# Mutating a minibinder against the exodeoxyribonuclease 7 small subunit

The target is the exodeoxyribonuclease 7 small subunit from Actinomycetes.

Target sequence: MSRSAPRATPPTEPAEAPAQQGDPVSYEAARDELADVVGRLEAGGLSLEESLTLWERGEHLAAVCTRLLAGARSRVEDVLARAEAADED

Starting minibinder: DDDDDDAELDIIILLLRAASRFLRVFSKHLKEKLEEQGEEELIERIERLSENVRNFFVRYRKNPGDPNIKKEAREFHREILKLMRIMIKVLKNQ

Modelled complex:
Amino acid sequence: MSRSAPRATPPTEPAEAPAQQGDPVSYEAARDELADVVGRLEAGGLSLEESLTLWERGEHLAAVCTRLLAGARSRVEDVLARAEAADED
Amino acid sequence: DDDDDDAELDIIILLLRAASRFLRVFSKHLKEKLEEQGEEELIERIERLSENVRNFFVRYRKNPGDPNIKKEAREFHREILKLMRIMIKVLKNQ
Repeated sequence: MSRSAPRATPPTEPAEAPAQQGDPVSYEAARDELADVVGRLEAGGLSLEESLTLWERGEHLAAVCTRLLAGARSRVEDVLARAEAADED
Repeated sequence: DDDDDDAELDIIILLLRAASRFLRVFSKHLKEKLEEQGEEELIERIERLSENVRNFFVRYRKNPGDPNIKKEAREFHREILKLMRIMIKVLKNQ
């Protein structure tokens, strides 16, 4: 009976369960996962519950992609506005 | 600007593919229950939307540069969500 270290390190990642709200951090990662979700749905052979889970994930990933594109567009527009200001007479 | 439109188109196409596939699965599992509720018109609307989305993808593959593709894809996705909400409401009202 080891009483000296029962709380040492039973879980390596106790409070950081990565699957809770695992949004991809980049557009490319989100887009690739969305394509995978679509491929799995189109392959067929899924139960209703599995299809629902994938569809929900796909809807969420599409929203993530849209948000990341809008953010990237805003950054590009800022760069162009600065370049135009520098280029004016 | 065209590159941003291409990325947005890619995303809405993937979204529509996922939604249309799920609509087929969902309606297939619910078809008998909808028939019991007398909802033949709703079933016909779902089948017609599924056919129209399939025809949309045929047109998209033939002319991916059509300027109306992105708008049409968004409209089809919106119609799918609308029909799913209607199916759920009908089933909750028994």

All structures and binding outcomes here are computed predictions, not measurements.

## Candidate 1: L15F

L15F ranks far lower than the starting design. Leu15, in the binder's first helix, rests against target Glu59 and Ala62. With phenylalanine, no reliable complex is predicted, perhaps because a rigid ring fits poorly there.

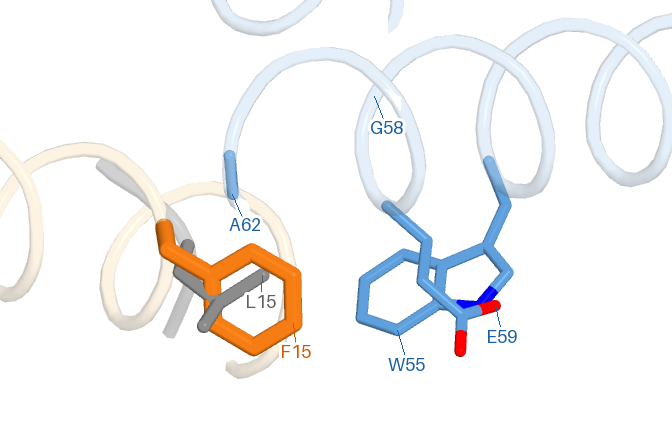
L15F near target Trp55, Glu59 and Ala62, with the old side chain gray, the new one orange and target residues blue. Here and below, any dashes link polar atoms that lie close in one sampled model; a bond that most other predictions lack is treated as absent in the text.

## Candidate 2: A19K

With A19K, predicted affinity drops sharply. Binder Ala19 only grazes target Trp55 and Glu59. Lysine might seem a natural partner for the glutamate, but the model cannot place this binder convincingly, suggesting too little room for a long side chain.

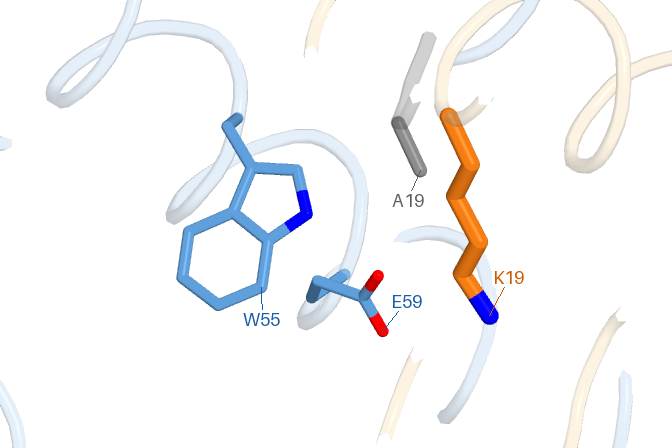
A19K beside target Trp55 and Glu59.

## Candidate 3: I11A + L14A + F26V

This candidate ranks far lower. Binder Ile11 normally nestles among target Tyr27, Arg31, Leu34, Ala62 and Cys65, while Leu14 covers target Leu34, Ala35 and Val38, and Phe26 meets target Leu48. Shrinking them together leaves no dependable pose, probably through lost hydrophobic packing.

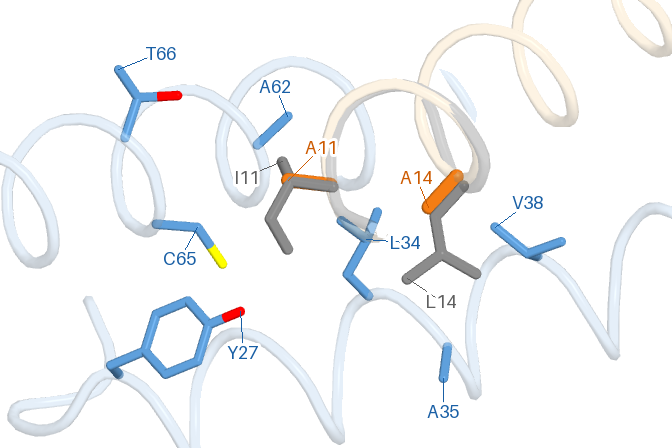
I11A and L14A, overlaid on the earlier design's pose, near target Tyr27, Leu34, Val38 and Cys65.

## Candidate 4: L15R

Predicted binding improves with L15R. Like leucine, arginine lies against target Ala62, but it also forms a salt bridge with target Glu59. Its flexible stem and charged tip appear to suit this partly nonpolar, partly acidic patch. This becomes the best design so far, and subsequent candidates build on it.

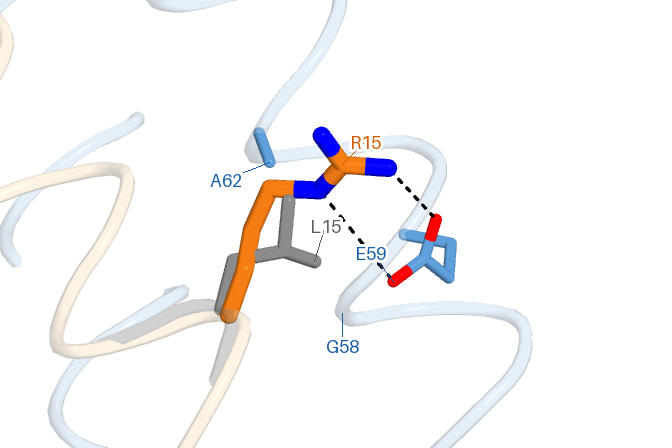
L15R with target Gly58, Glu59 and Ala62.

## Candidate 5: R15Q + R24E + H77Y

Predicted binding is essentially unchanged, and Arg15 stays. Binder Gln15 keeps the contact with target Ala62 and hydrogen-bonds to target Glu59, so a charge may be optional here. In the binder's third helix, Tyr77 preserves histidine's hydrogen bond to that glutamate and also leans on it. Binder position 24 makes no consistent target contact either way.

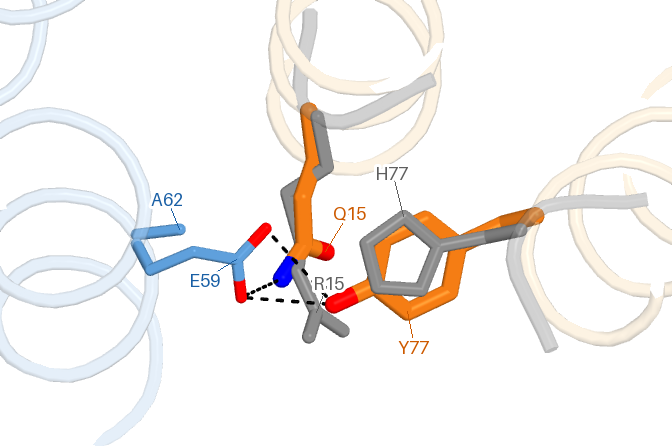
R15Q and H77Y near target Glu59 and Ala62.

## Candidate 6: E8P + F22I + F26Y

These mutations rank about level with the best design so far and are not kept. Binder Pro8 and Tyr26 turn glancing contacts with target Leu69 and Leu48, respectively, into firmer ones. Binder Ile22 retains target Ser51, Leu52 and Trp55 but loses Leu48. Other contacts disappear, including binder Asp4's salt bridge to target Arg73, so gains and losses may cancel.

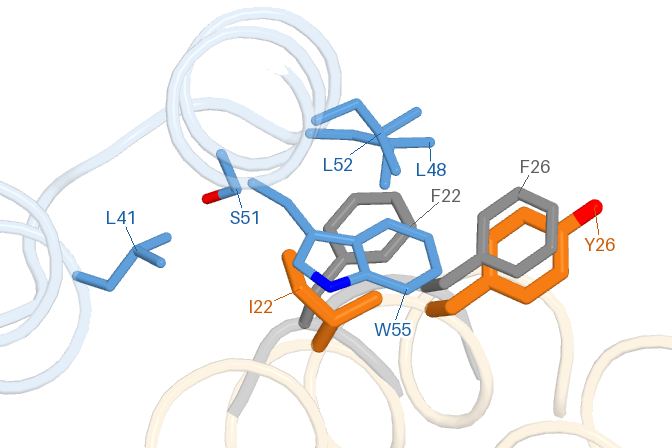
F22I and F26Y near target Leu48, Ser51, Leu52 and Trp55.

## Candidate 7: A7L + R15P + R17L

Predicted affinity decreases steeply, and no credible pose emerges. The mutations enlarge binder Ala7 against target Leu69 and remove the charges that pair binder Arg15 and Arg17 with target Glu59 and Glu42. Proline may also distort the helix.

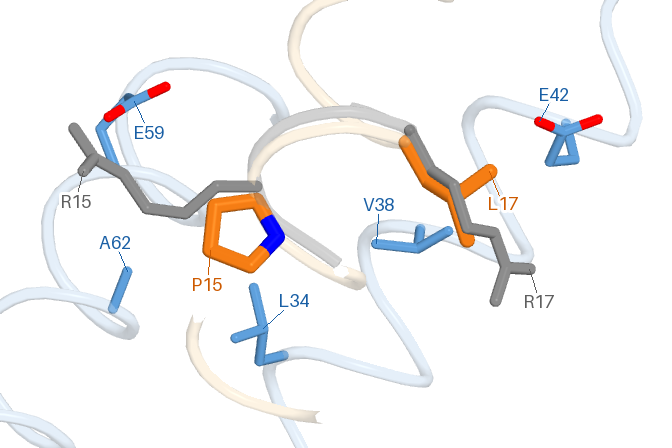
R15P and R17L near target Val38, Glu42, Glu59 and Ala62.

## Candidate 8: R15K + F26Y + H77F

Predicted affinity holds roughly steady, so the best design so far stands. Binder Lys15 reproduces arginine's contacts with target Glu59 and Ala62. Binder Phe77 trades histidine's hydrogen bond for packing against that glutamate, suggesting the bond is dispensable. Binder Tyr26 again settles on target Leu48, and Ala19 sits more firmly on target Trp55.

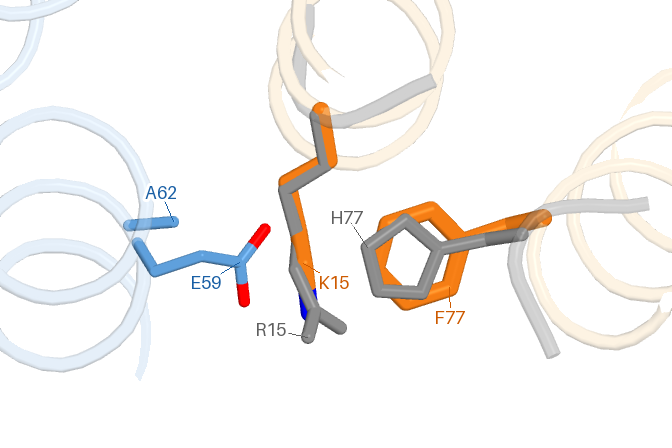
R15K and H77F beside target Glu59 and Ala62.

## Candidate 9: R15P

On its own, R15P greatly reduces predicted binding. Proline touches target Leu34 and Ala62 but loses the Glu59 salt bridge. Binder Ile11 shifts from target Leu34 and Ala62 toward Leu69, and binder Met84 leaves target Trp55. Lacking a backbone amide hydrogen, proline probably disturbs the helix, and this mutation could alone account for candidate 7.

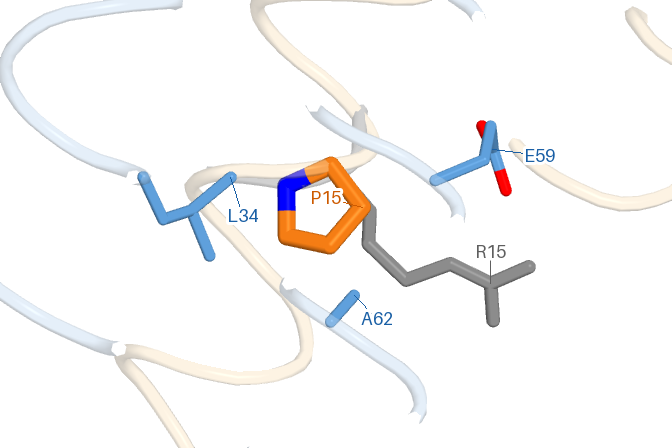
R15P with target Leu34, Glu59 and Ala62.

## Candidate 10: I11L + L14F + V25A

This combination ranks much lower. Binder Leu11 keeps target Cys65 but loses isoleucine's contacts with Tyr27, Leu34 and Ala62. Binder Phe14 retains leucine's partners and adds target Arg31, while Ala25 withdraws from target Leu48 and scarcely reaches Ser51. Poorer shape fit is plausible, though no single mutation can be blamed.

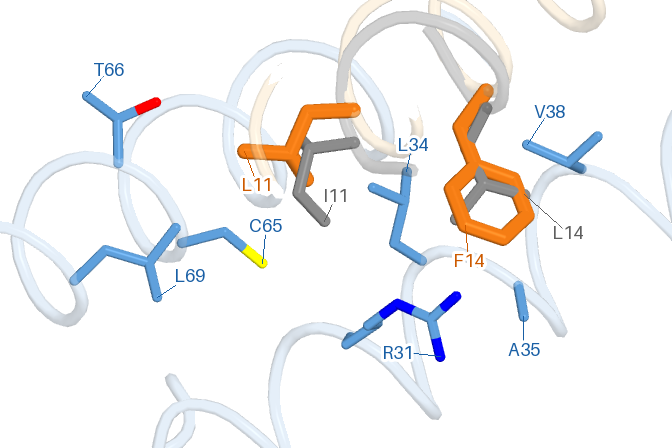
I11L and L14F near target Arg31, Leu34, Val38 and Cys65.

## Candidate 11: E8F + A19G + F26Q

Predicted affinity decreases. Binder Phe8 gains packing on target Thr66, Leu69 and Ala70, and Gln26 hydrogen-bonds to target Ser51 and the Leu48 backbone. However, binder Arg21 loses its hydrogen bond to the target Leu41 backbone, and Phe22 leaves target Leu48. Binder Gly19 skims target Trp55 as alanine does, but may loosen the helix. New contacts need not add up to a better design.

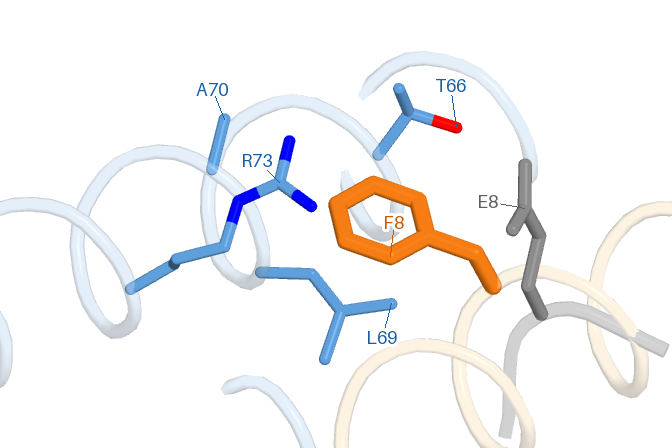
E8F near target Thr66, Leu69, Ala70 and Arg73.

## Candidate 12: D10Q + I11L + H29M

Here predicted binding is reduced. Neutral Gln10 gives up the binder's salt bridge to target Arg31, and Leu11 again holds only target Cys65. Binder Met29 meets target Leu48 much as histidine does. The lost charge pair and thinner packing are both likely causes.

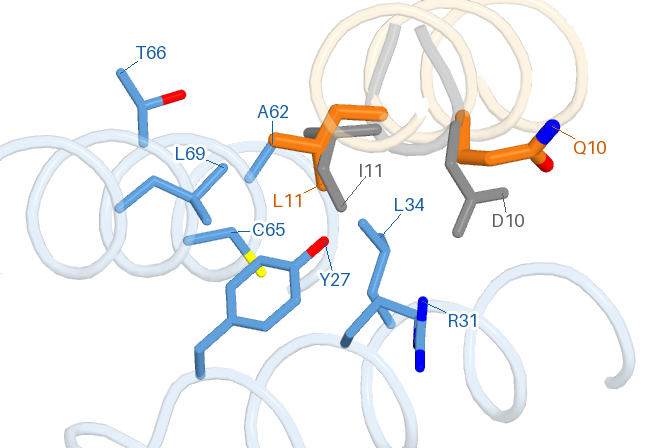
I11L and D10Q near target Tyr27, Arg31, Leu34 and Cys65.

## Candidate 13: D10H + L14P + R17A

The candidate ranks far lower. Binder His10 replaces the salt bridge to target Arg31 with packing and a hydrogen bond to target Tyr27. Binder Pro14 loses target Ala35 and Val38, and Ala17 cannot pair with target Glu42. Helix distortion by proline may compound these losses.

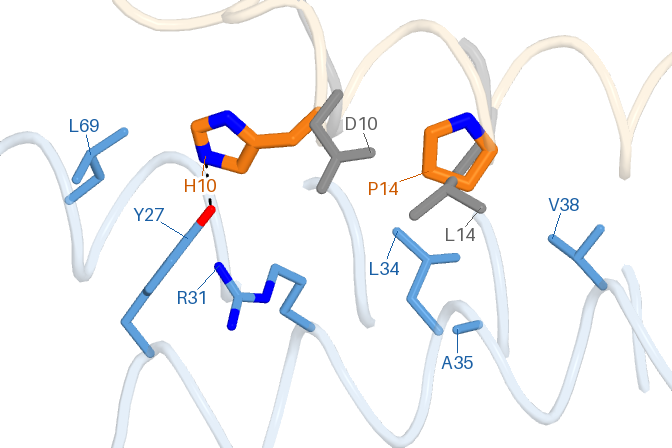
L14P and D10H near target Tyr27, Arg31, Leu34 and Val38.

## Candidate 14: I11K

I11K sharply lowers predicted affinity, leaving the binder's placement uncertain. Lysine would bring a charge into the largely hydrophobic pocket that isoleucine fills between target Tyr27, Leu34, Ala62 and Cys65. Burying that charge is probably costly.

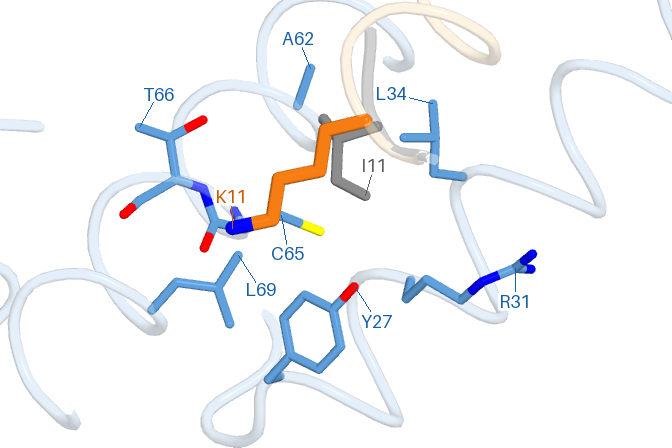
I11K, overlaid on the earlier design's pose, near target Tyr27, Leu34, Ala62 and Cys65.

## Candidate 15: R21K + F26W + L81F

Predicted binding is strongly reduced. Binder Lys21 still lies against target Leu41 and Glu42 but lacks arginine's hydrogen bond to the Leu41 backbone. Binder Trp26 reaches target Leu48 and Leu52, while Val25 loses target Leu48. Binder Phe81, like leucine, rests on target Trp55. The larger rings may crowd the interface, but the contacts do not explain so large a drop.

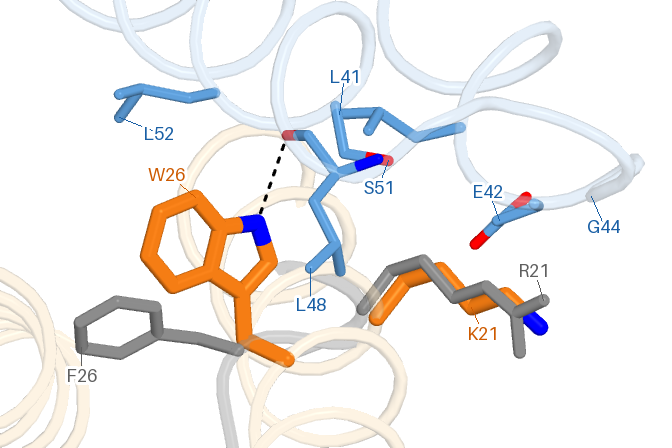
R21K and F26W near target Leu41, Glu42, Leu48 and Leu52.

## Candidate 16: A7S + R15A + A19F

This set ranks much lower and yields no trustworthy pose. Binder Ser7 puts a polar group by target Leu69, Ala15 is too short to pair with target Glu59, and Phe19 adds bulk beside target Trp55. Crowding at position 19 would echo A19K, though any of these could contribute.

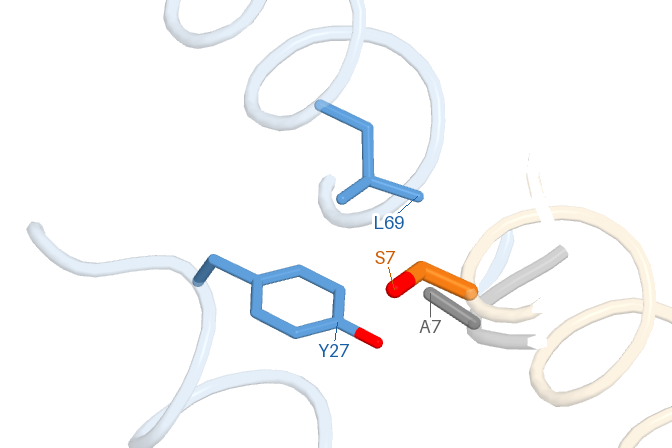
A7S near target Tyr27 and Leu69.

## Candidate 17: D4L + D10E + A19S

Predicted affinity increases, and all three mutations are kept. Binder Leu4 rests on target Ala72 and Arg73, giving up aspartate's salt bridge, but binder Asp2 and Asp5 now pair with that arginine. Binder Glu10 preserves the bridge to target Arg31. Binder Ser19, still small, hydrogen-bonds to target Trp55 and Glu59, which alanine cannot do. Which mutation matters most is unresolved.

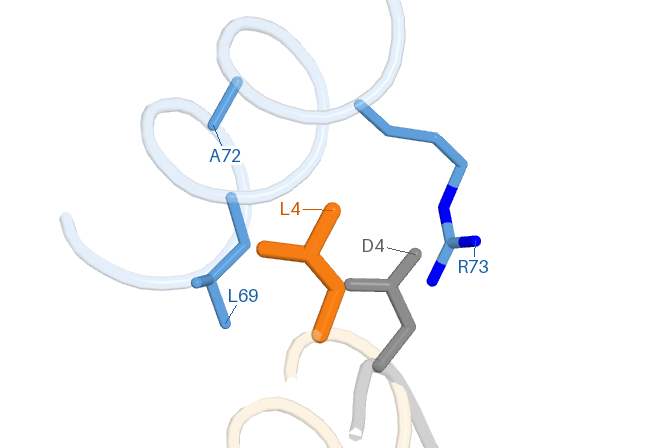
D4L near target Leu69, Ala72 and Arg73.

## The final design

The best design overall carries D4L + D10E + L15R + A19S. It ranks far higher than the starting design, with a confidently predicted interface.

Final sequence: DDDLDDAELEIIILRLRASSRFLRVFSKHLKEKLEEQGEEELIERIERLSENVRNFFVRYRKNPGDPNIKKEAREFHREILKLMRIMIKVLKNQ

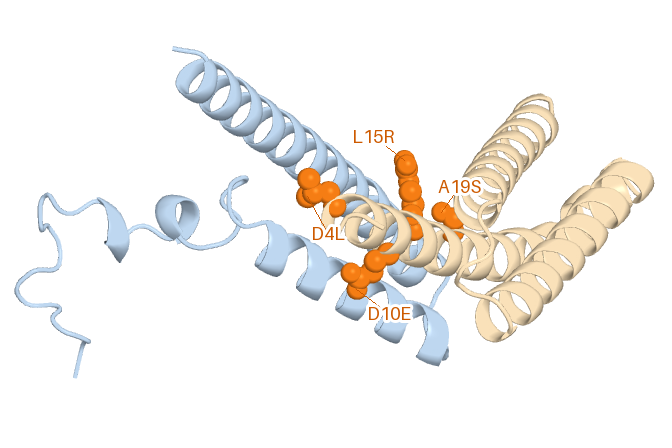
The final complex, with the target pale blue, the binder pale orange and side chains that differ from the start shown as orange spheres.

## What the target wants

The predictions favor a hydrophobic stripe along the binder's first helix: Ile11 between target Tyr27, Leu34, Ala62 and Cys65, Leu14 over target Leu34 and Val38, and Phe22, or possibly isoleucine, against target Leu52 and Trp55. Binder Leu81 and Met84 also cover that tryptophan.

Around this stripe, they favor complementary charges: an acid at binder position 10 for target Arg31, acids near the N-terminus for target Arg73, and Arg17 for target Glu42. Binder position 15 suits a long, flexible, polar side chain reaching target Glu59, with arginine best supported and lysine or glutamine apparently tolerated. Position 19 suits a small residue, such as hydrogen-bonding serine.

The predictions argue against proline or phenylalanine at binder position 15, lysine at 11 and long side chains at 19. Leucine at 11 and proline at 14 also look unfavorable, although they appear only alongside other mutations.